# A nanobody against a HigA2-like helix-turn-helix domain

The target, a HigA2-like helix-turn-helix domain-containing protein from a Thiotrichaceae bacterium: MTTHQTKSSGNVFADLGIEDSANFKIRAELMMAIDQWVHSSRLKQKDAAEILGIKQSRVSDLVNGKIDKFTVDFLINLLALTEQKVELKIKAA

The starting nanobody: QVQLVESGGGLVQAGGSLRLSCTASGYTGRFNIMAWYRQAPGKERELVAAIYSIGLTVYADSVKGRFTISRDNTKNTVSLQMDSLKPEDTAVYYCNAVRIGPDDEGSENFWGQGTQVTVSS

Computed backbone of the complex, before any changes:
């Protein structure tokens, strides 16, 4: 039996009706990108913290998904220090 | 190519527990999100719980405190521990895996075939 693929919103927070679902989705995606950078660079959390200019405990919060401790603004600024670019696309439905 | 296989469904009495498991094959990277959805007869499919690769979890209000989602990123396995089951939890439960690309066209949703959970009173 082949796997059935259904197109979704791509935003599980929207599926739950969470008020700030677009914001949560953006924060989660930015956090996952920073986490992936830490992993792919083989950095210890201490070294990642030094590059990102934040405390190691904040890196730990990030890789452990403590999303309520981060804003979109803060995460965009951190991502810039990983030499990645953020592009904004606003798509009509 | 990507295949999701659910297991662990069955018949259980109210107040009982079940553990669902889902393993993805055909992809060696980490899915950004793995989730469980359910669909009861005559109702729309609804999200039950989701877990991001970074460990962020989200639960439907109706299951908070009773269900626990977990994942093993090295095996692309997601599990749902369902405790204190109620007849209202009766549904087909579907495993979902999401791979988020650089834009909307790169985001992919994969679905399993579903496993029946029946909670008798």
């Amino acid at each position: 039996m082949t796997t059935h693929q259904t197109k979704s919103s791509g935003n599980v927070f929207a599926d739950l009706g969470i008020e700030d679902s677009a914001n949560f989705k953006i924060r989660a995606e930015l956090m996952m990108a920073i986490d992936q950078w830490v992993h792919s660079s083989r950095l210890k959390q201490k070294d990642a913290a030094e590059i990102l200019g934040i405390k190691q405990s904040r890196v730990s919060d990030l890789v452990n998904g403590k999303i309520d401790k981060f804003t979109v603004d803060f995460l965009i600024n951190l991502l810039a220090l990983t030499e990645q670019k953020v592009e904004l696309k606003i798509k009509a439905a | 190519q990507v295949q999701l296989v659910e297991s662990g469904g069955g018949l259980v009495q109210a107040g009982g527990s079940l553990r669902l498991s889902c393993t993805a094959s055909g992809y060696t990277g980490r899915f950004n999100i793995m989730a469980w959805y359910r669909q009861a007869p005559g109702k729309e499919r609804e999200l039950v719980a989701a877990i991001y690769s970074i460990g962020l979890t989200v639960y439907a209000d109706s299951v908070k405190g009773r269900f626990t989602i977990s994942r093993d990123n090295t095996k692309n396995t997601v599990s749902l521990q369902m405790d204190s089951l109620k007849p209202e939890d009766t549904a087909v439960y579907y495993c979902n895996a999401v791979r988020i690309g650089p834009d909307d066209e790169g985001s992919e949703n994969f679905w399993g075939q579903g496993t029946q959970v029946t909670v008798s009173s």

The site centres on a hydrophobic helical face of the target, including Val12, Phe13, Leu16, Met32 and Ile67, bordered by Asp15, Glu29 and Asp35. The binder's CDR2 covers this face, with CDR1 beside it, while CDR3 and the framework reach the target's termini. Numbering is sequential along each chain, not by an antibody scheme.

All structures are predicted, and every verdict on binding is computed from them rather than measured. Each variant is built on and compared with the reference, the best design so far.

## CDR1 and CDR2 on the helical face

The first variant combines Y52F and I54L. Binder Tyr52 lies against target Val12, Phe13, Ala28 and Met32. Binder Ile54 meets target Met31, Met32, Asp35 and Gly65, forming a backbone hydrogen bond with the glycine. The variant is predicted to perform worse than the reference. It has no reliable pose, and either change could be responsible.

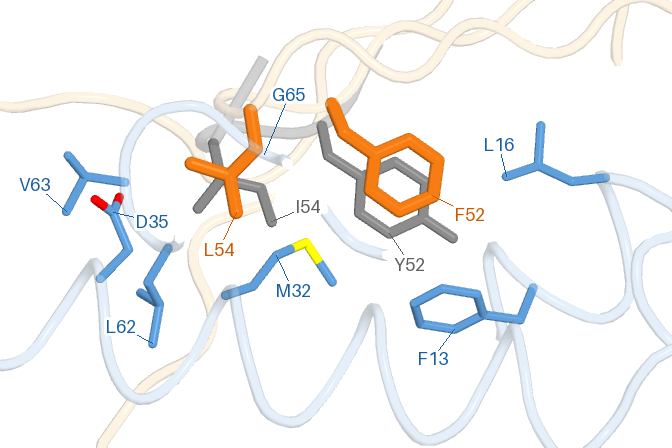
I54L and Y52F near target Phe13, Met32 and Gly65, with old side chains gray, new ones orange and target residues blue. Dashes in these pictures mark polar contacts in a single prediction; the discussion ignores those that don't recur across predictions.

R30H and L56F alter binder Arg30, salt-bridged to target Asp35, and binder Leu56, which touches target Phe13 and Ile67. They make for a worse predicted binder, with uncertain placement. Histidine, shorter and mostly neutral, probably cannot sustain the bridge, and phenylalanine may crowd its neighbours.

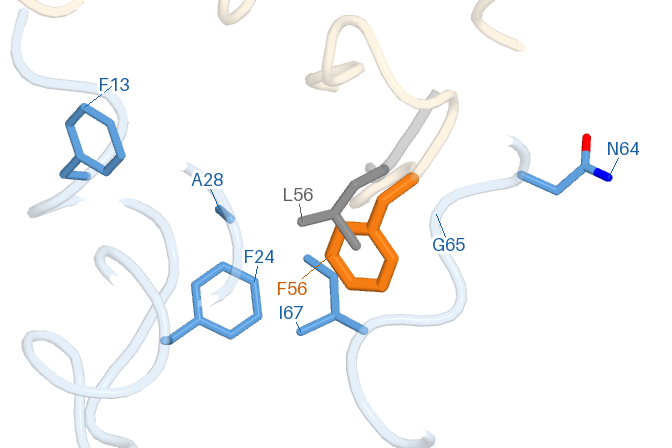
L56F near target Phe13, Phe24 and Ile67.

Y52W and Y59W enlarge the binder's central Tyr52 and its Tyr59, which only grazes target Leu16. Predicted affinity worsens, and no dependable complex emerges. An indole may be too large for the space between target Val12 and Met32.

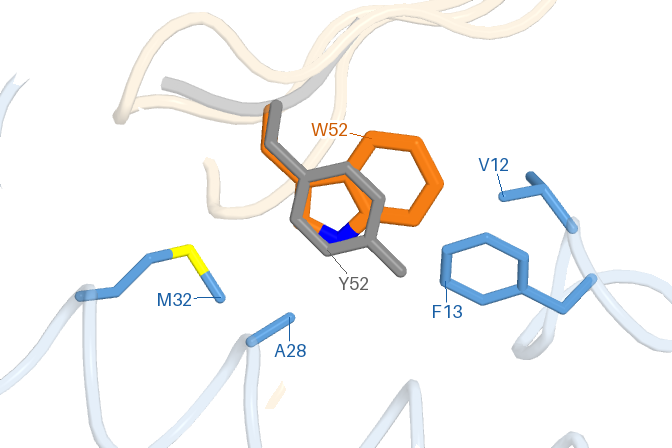
Y52W among target Val12, Phe13, Ala28 and Met32.

N32L and A50L replace binder Asn32, resting on target Met32, and binder Ala50, resting on target Val12. Under these substitutions, modelled binding is worse and the pose unresolved. Both add hydrophobic bulk, possibly where there is little room.

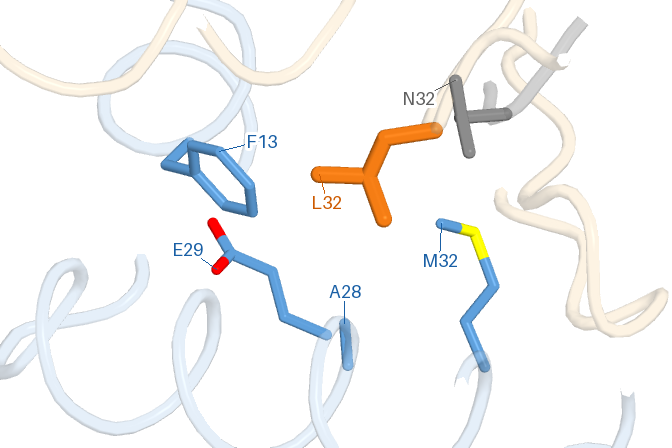
N32L near target Ala28, Glu29 and Met32.

## The rim and the central aromatic

Y59N, I100L and E108P change binder Ile100, which contacts target Glu29, and binder Tyr59 and Glu108, which brush target Leu16 and Gln5 respectively. The variant is predicted to perform on par with the reference and is not retained. Leu100 reaches target Phe13 as well as Glu29, and binder Asp104 gains a salt bridge to target Lys89, while both faint contacts disappear. These changes may be minor or may cancel.

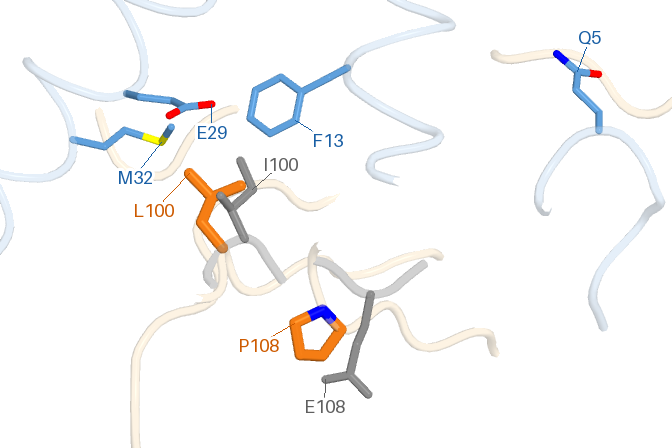
I100L and E108P with target Gln5, Phe13 and Glu29.

Y52N and S53K replace the ring facing target Val12, Phe13, Ala28 and Met32, and the adjacent binder serine, which skims Met32. The pair makes for a worse binder in the prediction, without a credible pose. A small amide would probably cover this greasy surface poorly.

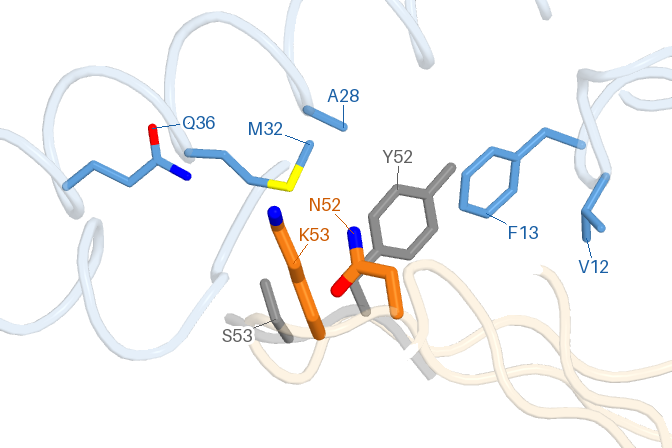
Y52N and S53K near target Phe13, Met32 and Gln36.

N32E and Y52F change two binder residues that share target Met32, adding a charge and removing a hydroxyl. Predicted affinity improves greatly, and this variant becomes the reference. Glu32 and Phe52 keep their predecessors' partners, so contacts alone do not explain the gain. Phenylalanine may suit the nonpolar surroundings by avoiding burial of a hydroxyl, although the credit cannot be divided. Its success here points to I54L as the likely liability in the first variant.

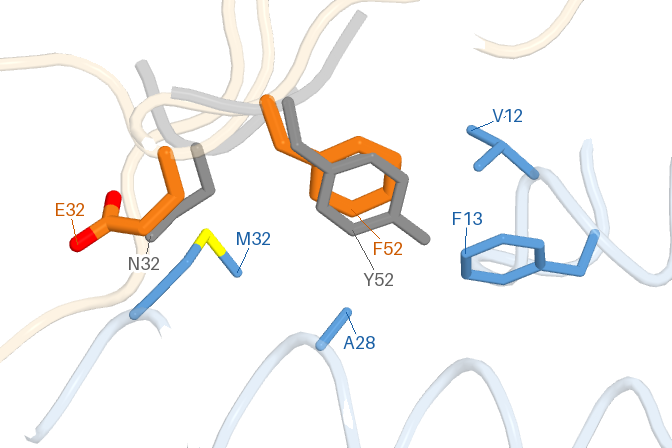
Y52F and N32E with target Val12, Phe13, Ala28 and Met32.

## CDR3 and the target's termini

Y59L, G106E and E108Y affect the binder's slight contact from Tyr59 to target Leu16, and two CDR3 residues now without steady partners. Under them, predicted binding is worse. Tyr108 meets target Gln5 and Glu106 grazes target Lys7, but the pose shifts. Binder Phe52 loses target Val12, and binder Leu56 and Val58 lose target Phe13, with Leu56 gaining Phe24. The new contacts apparently do not repay the loss of central packing.

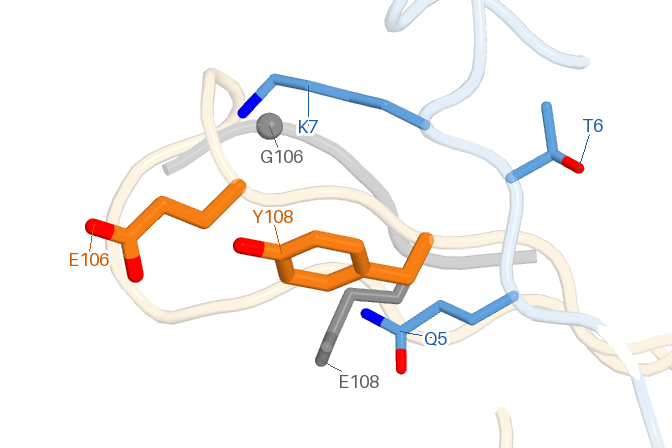
E108Y and G106E near target Gln5, Thr6 and Lys7, with the old binder laid onto the new pose.

Y59L next accompanies D104S and S107T. Binder Asp104 forms a salt bridge with target Lys89, while Ser107 has no regular partner. The variant is predicted to perform worse than the reference. Ser104 only brushes target Lys89 and Lys91, and the binder moves: Phe52 leaves target Val12, and Leu56 trades target Phe13 and Ile67 for Phe24. The lost charge may have helped hold the orientation.

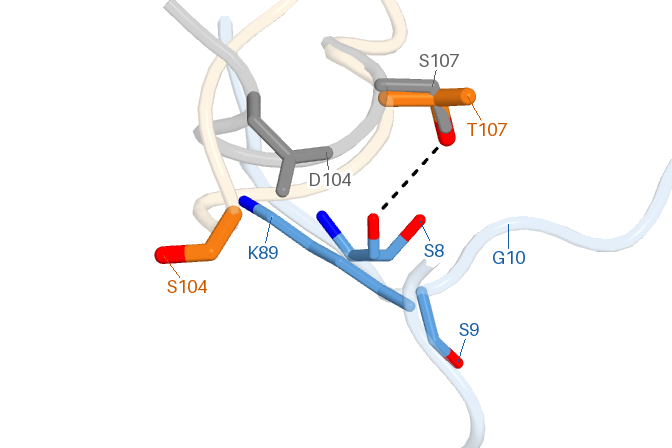
D104S and S107T with target Ser8, Ser9 and Lys89, the old binder laid onto the new pose.

## The hydrophobic patch and its surroundings

R30N, F52I and Y59W replace the binder's bridge to target Asp35, its central ring and its light touch on target Leu16. They make for a far worse predicted binder, which cannot be placed with confidence. Losing both a charge pair and a broad, flat packing surface is a plausible cause.

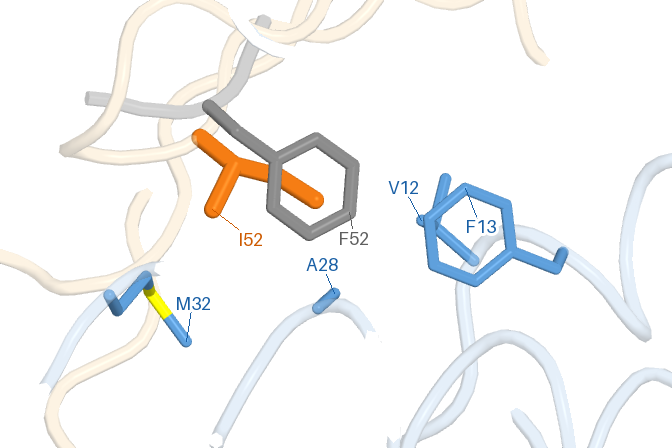
F52I among target Val12, Phe13, Ala28 and Met32.

G29S, F52Y and T57K restore the hydroxyl on the binder's central ring and alter two binder residues lacking steady contacts. Predicted affinity worsens sharply. Tyr52 touches the same four target residues as Phe52, and Ser29 and Lys57 find no lasting partners. The result fits a preference for phenylalanine, though the other substitutions could also disturb the loops.

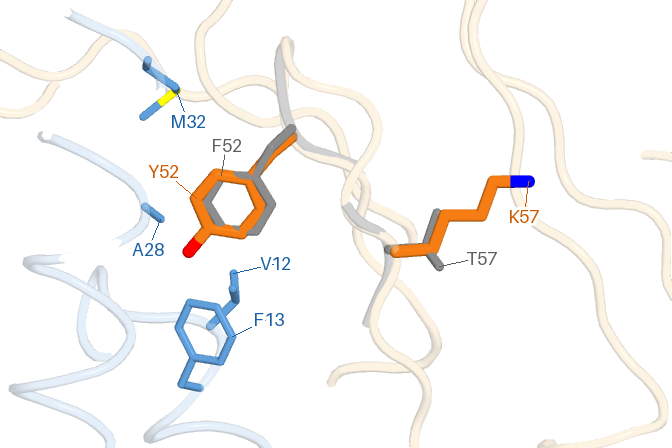
F52Y and T57K, with target Val12, Phe13, Ala28 and Met32.

R30S, I54F and V58N change the binder's partner for target Asp35, its isoleucine beside target Met31 and Gly65, and its valine against target Phe13 and Leu16. Under this combination, computed binding is far worse, with no trustworthy pose. Lost charge, added bulk and new polarity on a nonpolar patch could each contribute.

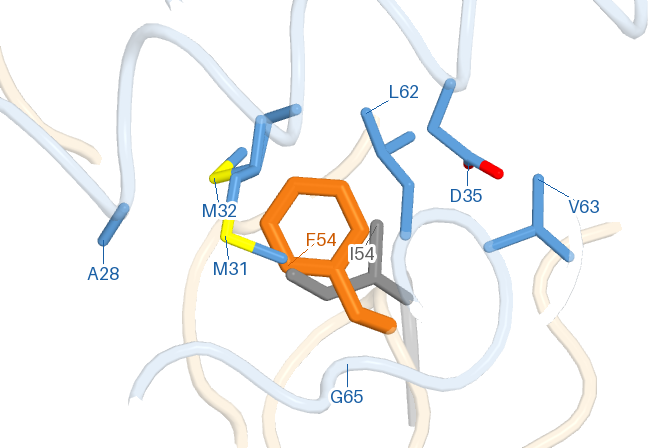
I54F near target Met31, Met32, Asp35 and Gly65.

Y59L, V98E and E108Y involve binder Tyr59, at the edge of target Leu16, and binder Val98 and Glu108, neither in steady contact. The variant is predicted to perform better than the reference and replaces it. Leu59 still grazes Leu16, and Glu98 and Tyr108 have no stable target partners. The earlier, poorer variant with Y59L and E108Y carried G106E instead of V98E, so that exchange matters, perhaps through the conformation of CDR3.

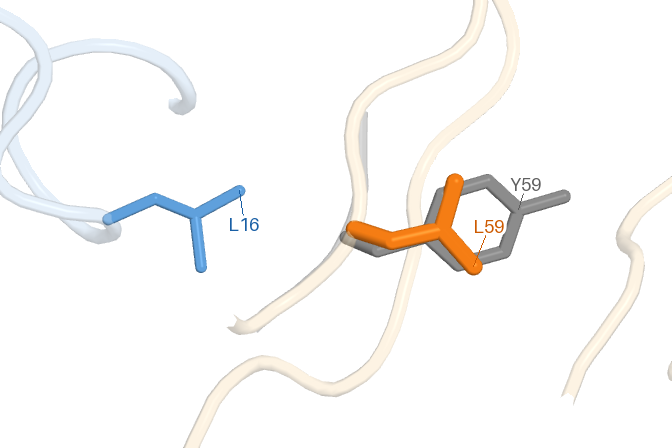
Y59L beside target Leu16.

R30F, I54L and L56I remove the binder's charge opposite target Asp35 and move the branch points of two side chains, one facing target Met31 and Met32, the other Phe13 and Ile67. They make for a much worse modelled binder with no settled placement. Phenylalanine cannot form the salt bridge, and even isomers may fit a close-packed surface differently.

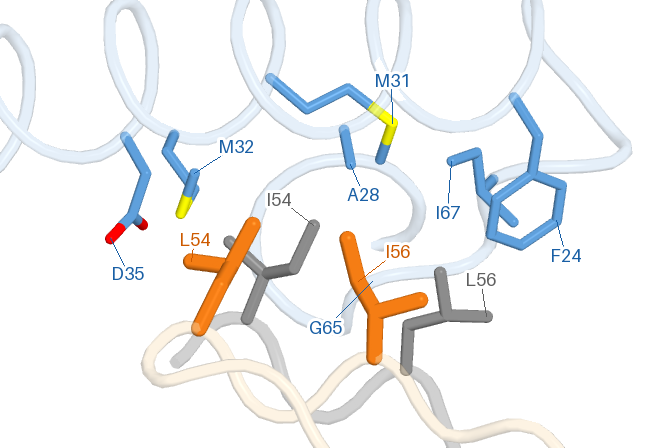
I54L and L56I near target Met31, Met32, Gly65 and Ile67.

E32D and I54T shorten two binder side chains that lie against target Met32, with Ile54 also meeting Met31, Asp35 and Gly65. Predicted affinity falls steeply, and the pose is indeterminate. Both substitutions remove nonpolar surface, which probably leaves the methionine less well covered.

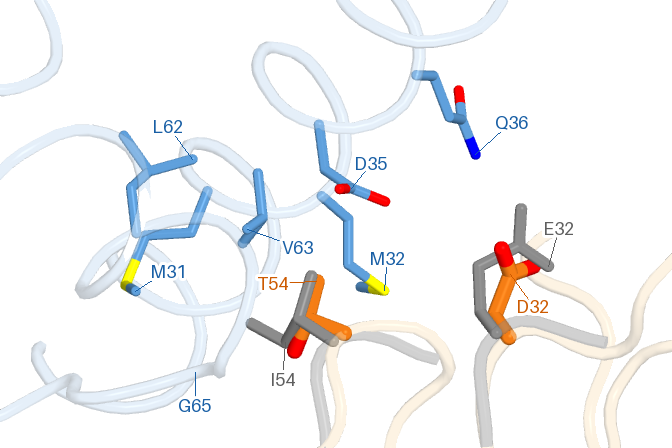
I54T and E32D near target Met31, Met32 and Asp35.

T57P, E105N and G106E change three binder residues with no consistent target contacts. Under them, predicted binding is better, and all three are kept. None engages the target steadily, but the pose shifts: binder Arg30 gains packing and a hydrogen bond with target His39, and binder Asp104 gains a salt bridge to target Lys91. Adding proline and removing glycine may restrain the loops. G106E also appeared in a poorer variant, so any benefit from it seems to depend on context.

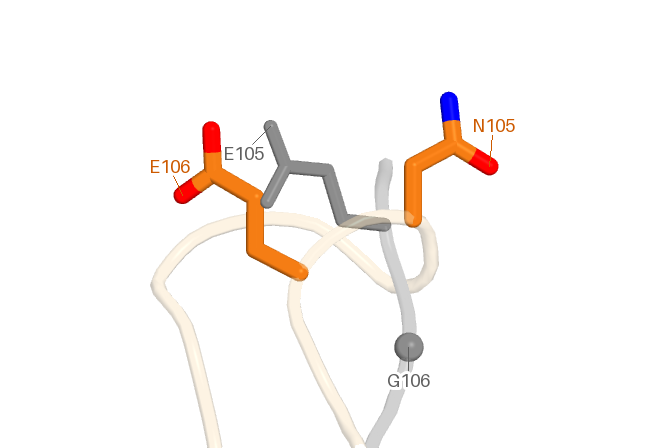
E105N and G106E, with no target residue close enough to be drawn.

## The interface as a whole

The best design carries N32E, Y52F, T57P, Y59L, V98E, E105N, G106E and E108Y. It is predicted to bind far better than the starting nanobody, with a confidently modelled interface.

Its sequence: QVQLVESGGGLVQAGGSLRLSCTASGYTGRFEIMAWYRQAPGKERELVAAIFSIGLPVLADSVKGRFTISRDNTKNTVSLQMDSLKPEDTAVYYCNAERIGPDDNESYNFWGQGTQVTVSS

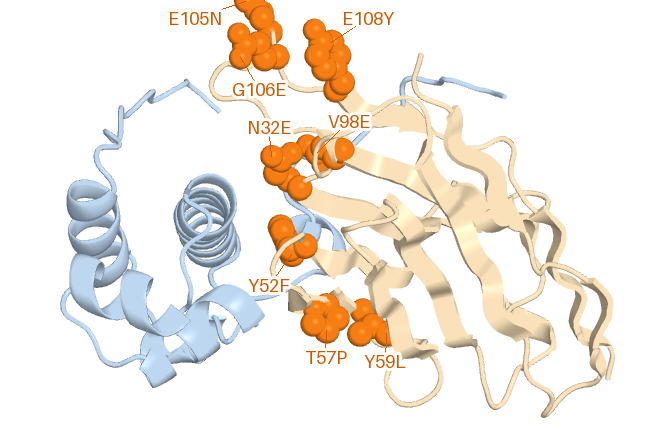
The whole final complex, with the target pale blue, the binder pale orange and side chains that differ from the start as orange spheres.

The predictions favor a closely fitted hydrophobic centre. Binder Phe52 covers target Val12, Phe13, Ala28 and Met32, and binder Ile54 sits against target Met31 and Met32 while its backbone bonds to Gly65. The binder's Leu47, Ala50, Leu56 and Val58 complete the patch over target Val12, Phe13, Leu16 and Ile67, and its Glu32 flanks target Met32.

At the rim, they favor complementary charges: binder Arg30 against target Asp35 and His39, and binder Asp103 and Asp104 against target Lys89 and Lys91. Positions without steady contacts also offer room for gains, probably by adjusting the loops.

Since every variant combines substitutions, individual preferences remain inferences. On that basis, the predictions argue against removing the charge at binder position 30 or 104, reshaping Ile54 or Leu56, replacing Phe52 with a larger, smaller or more polar residue, and gaining peripheral contacts at the expense of central packing.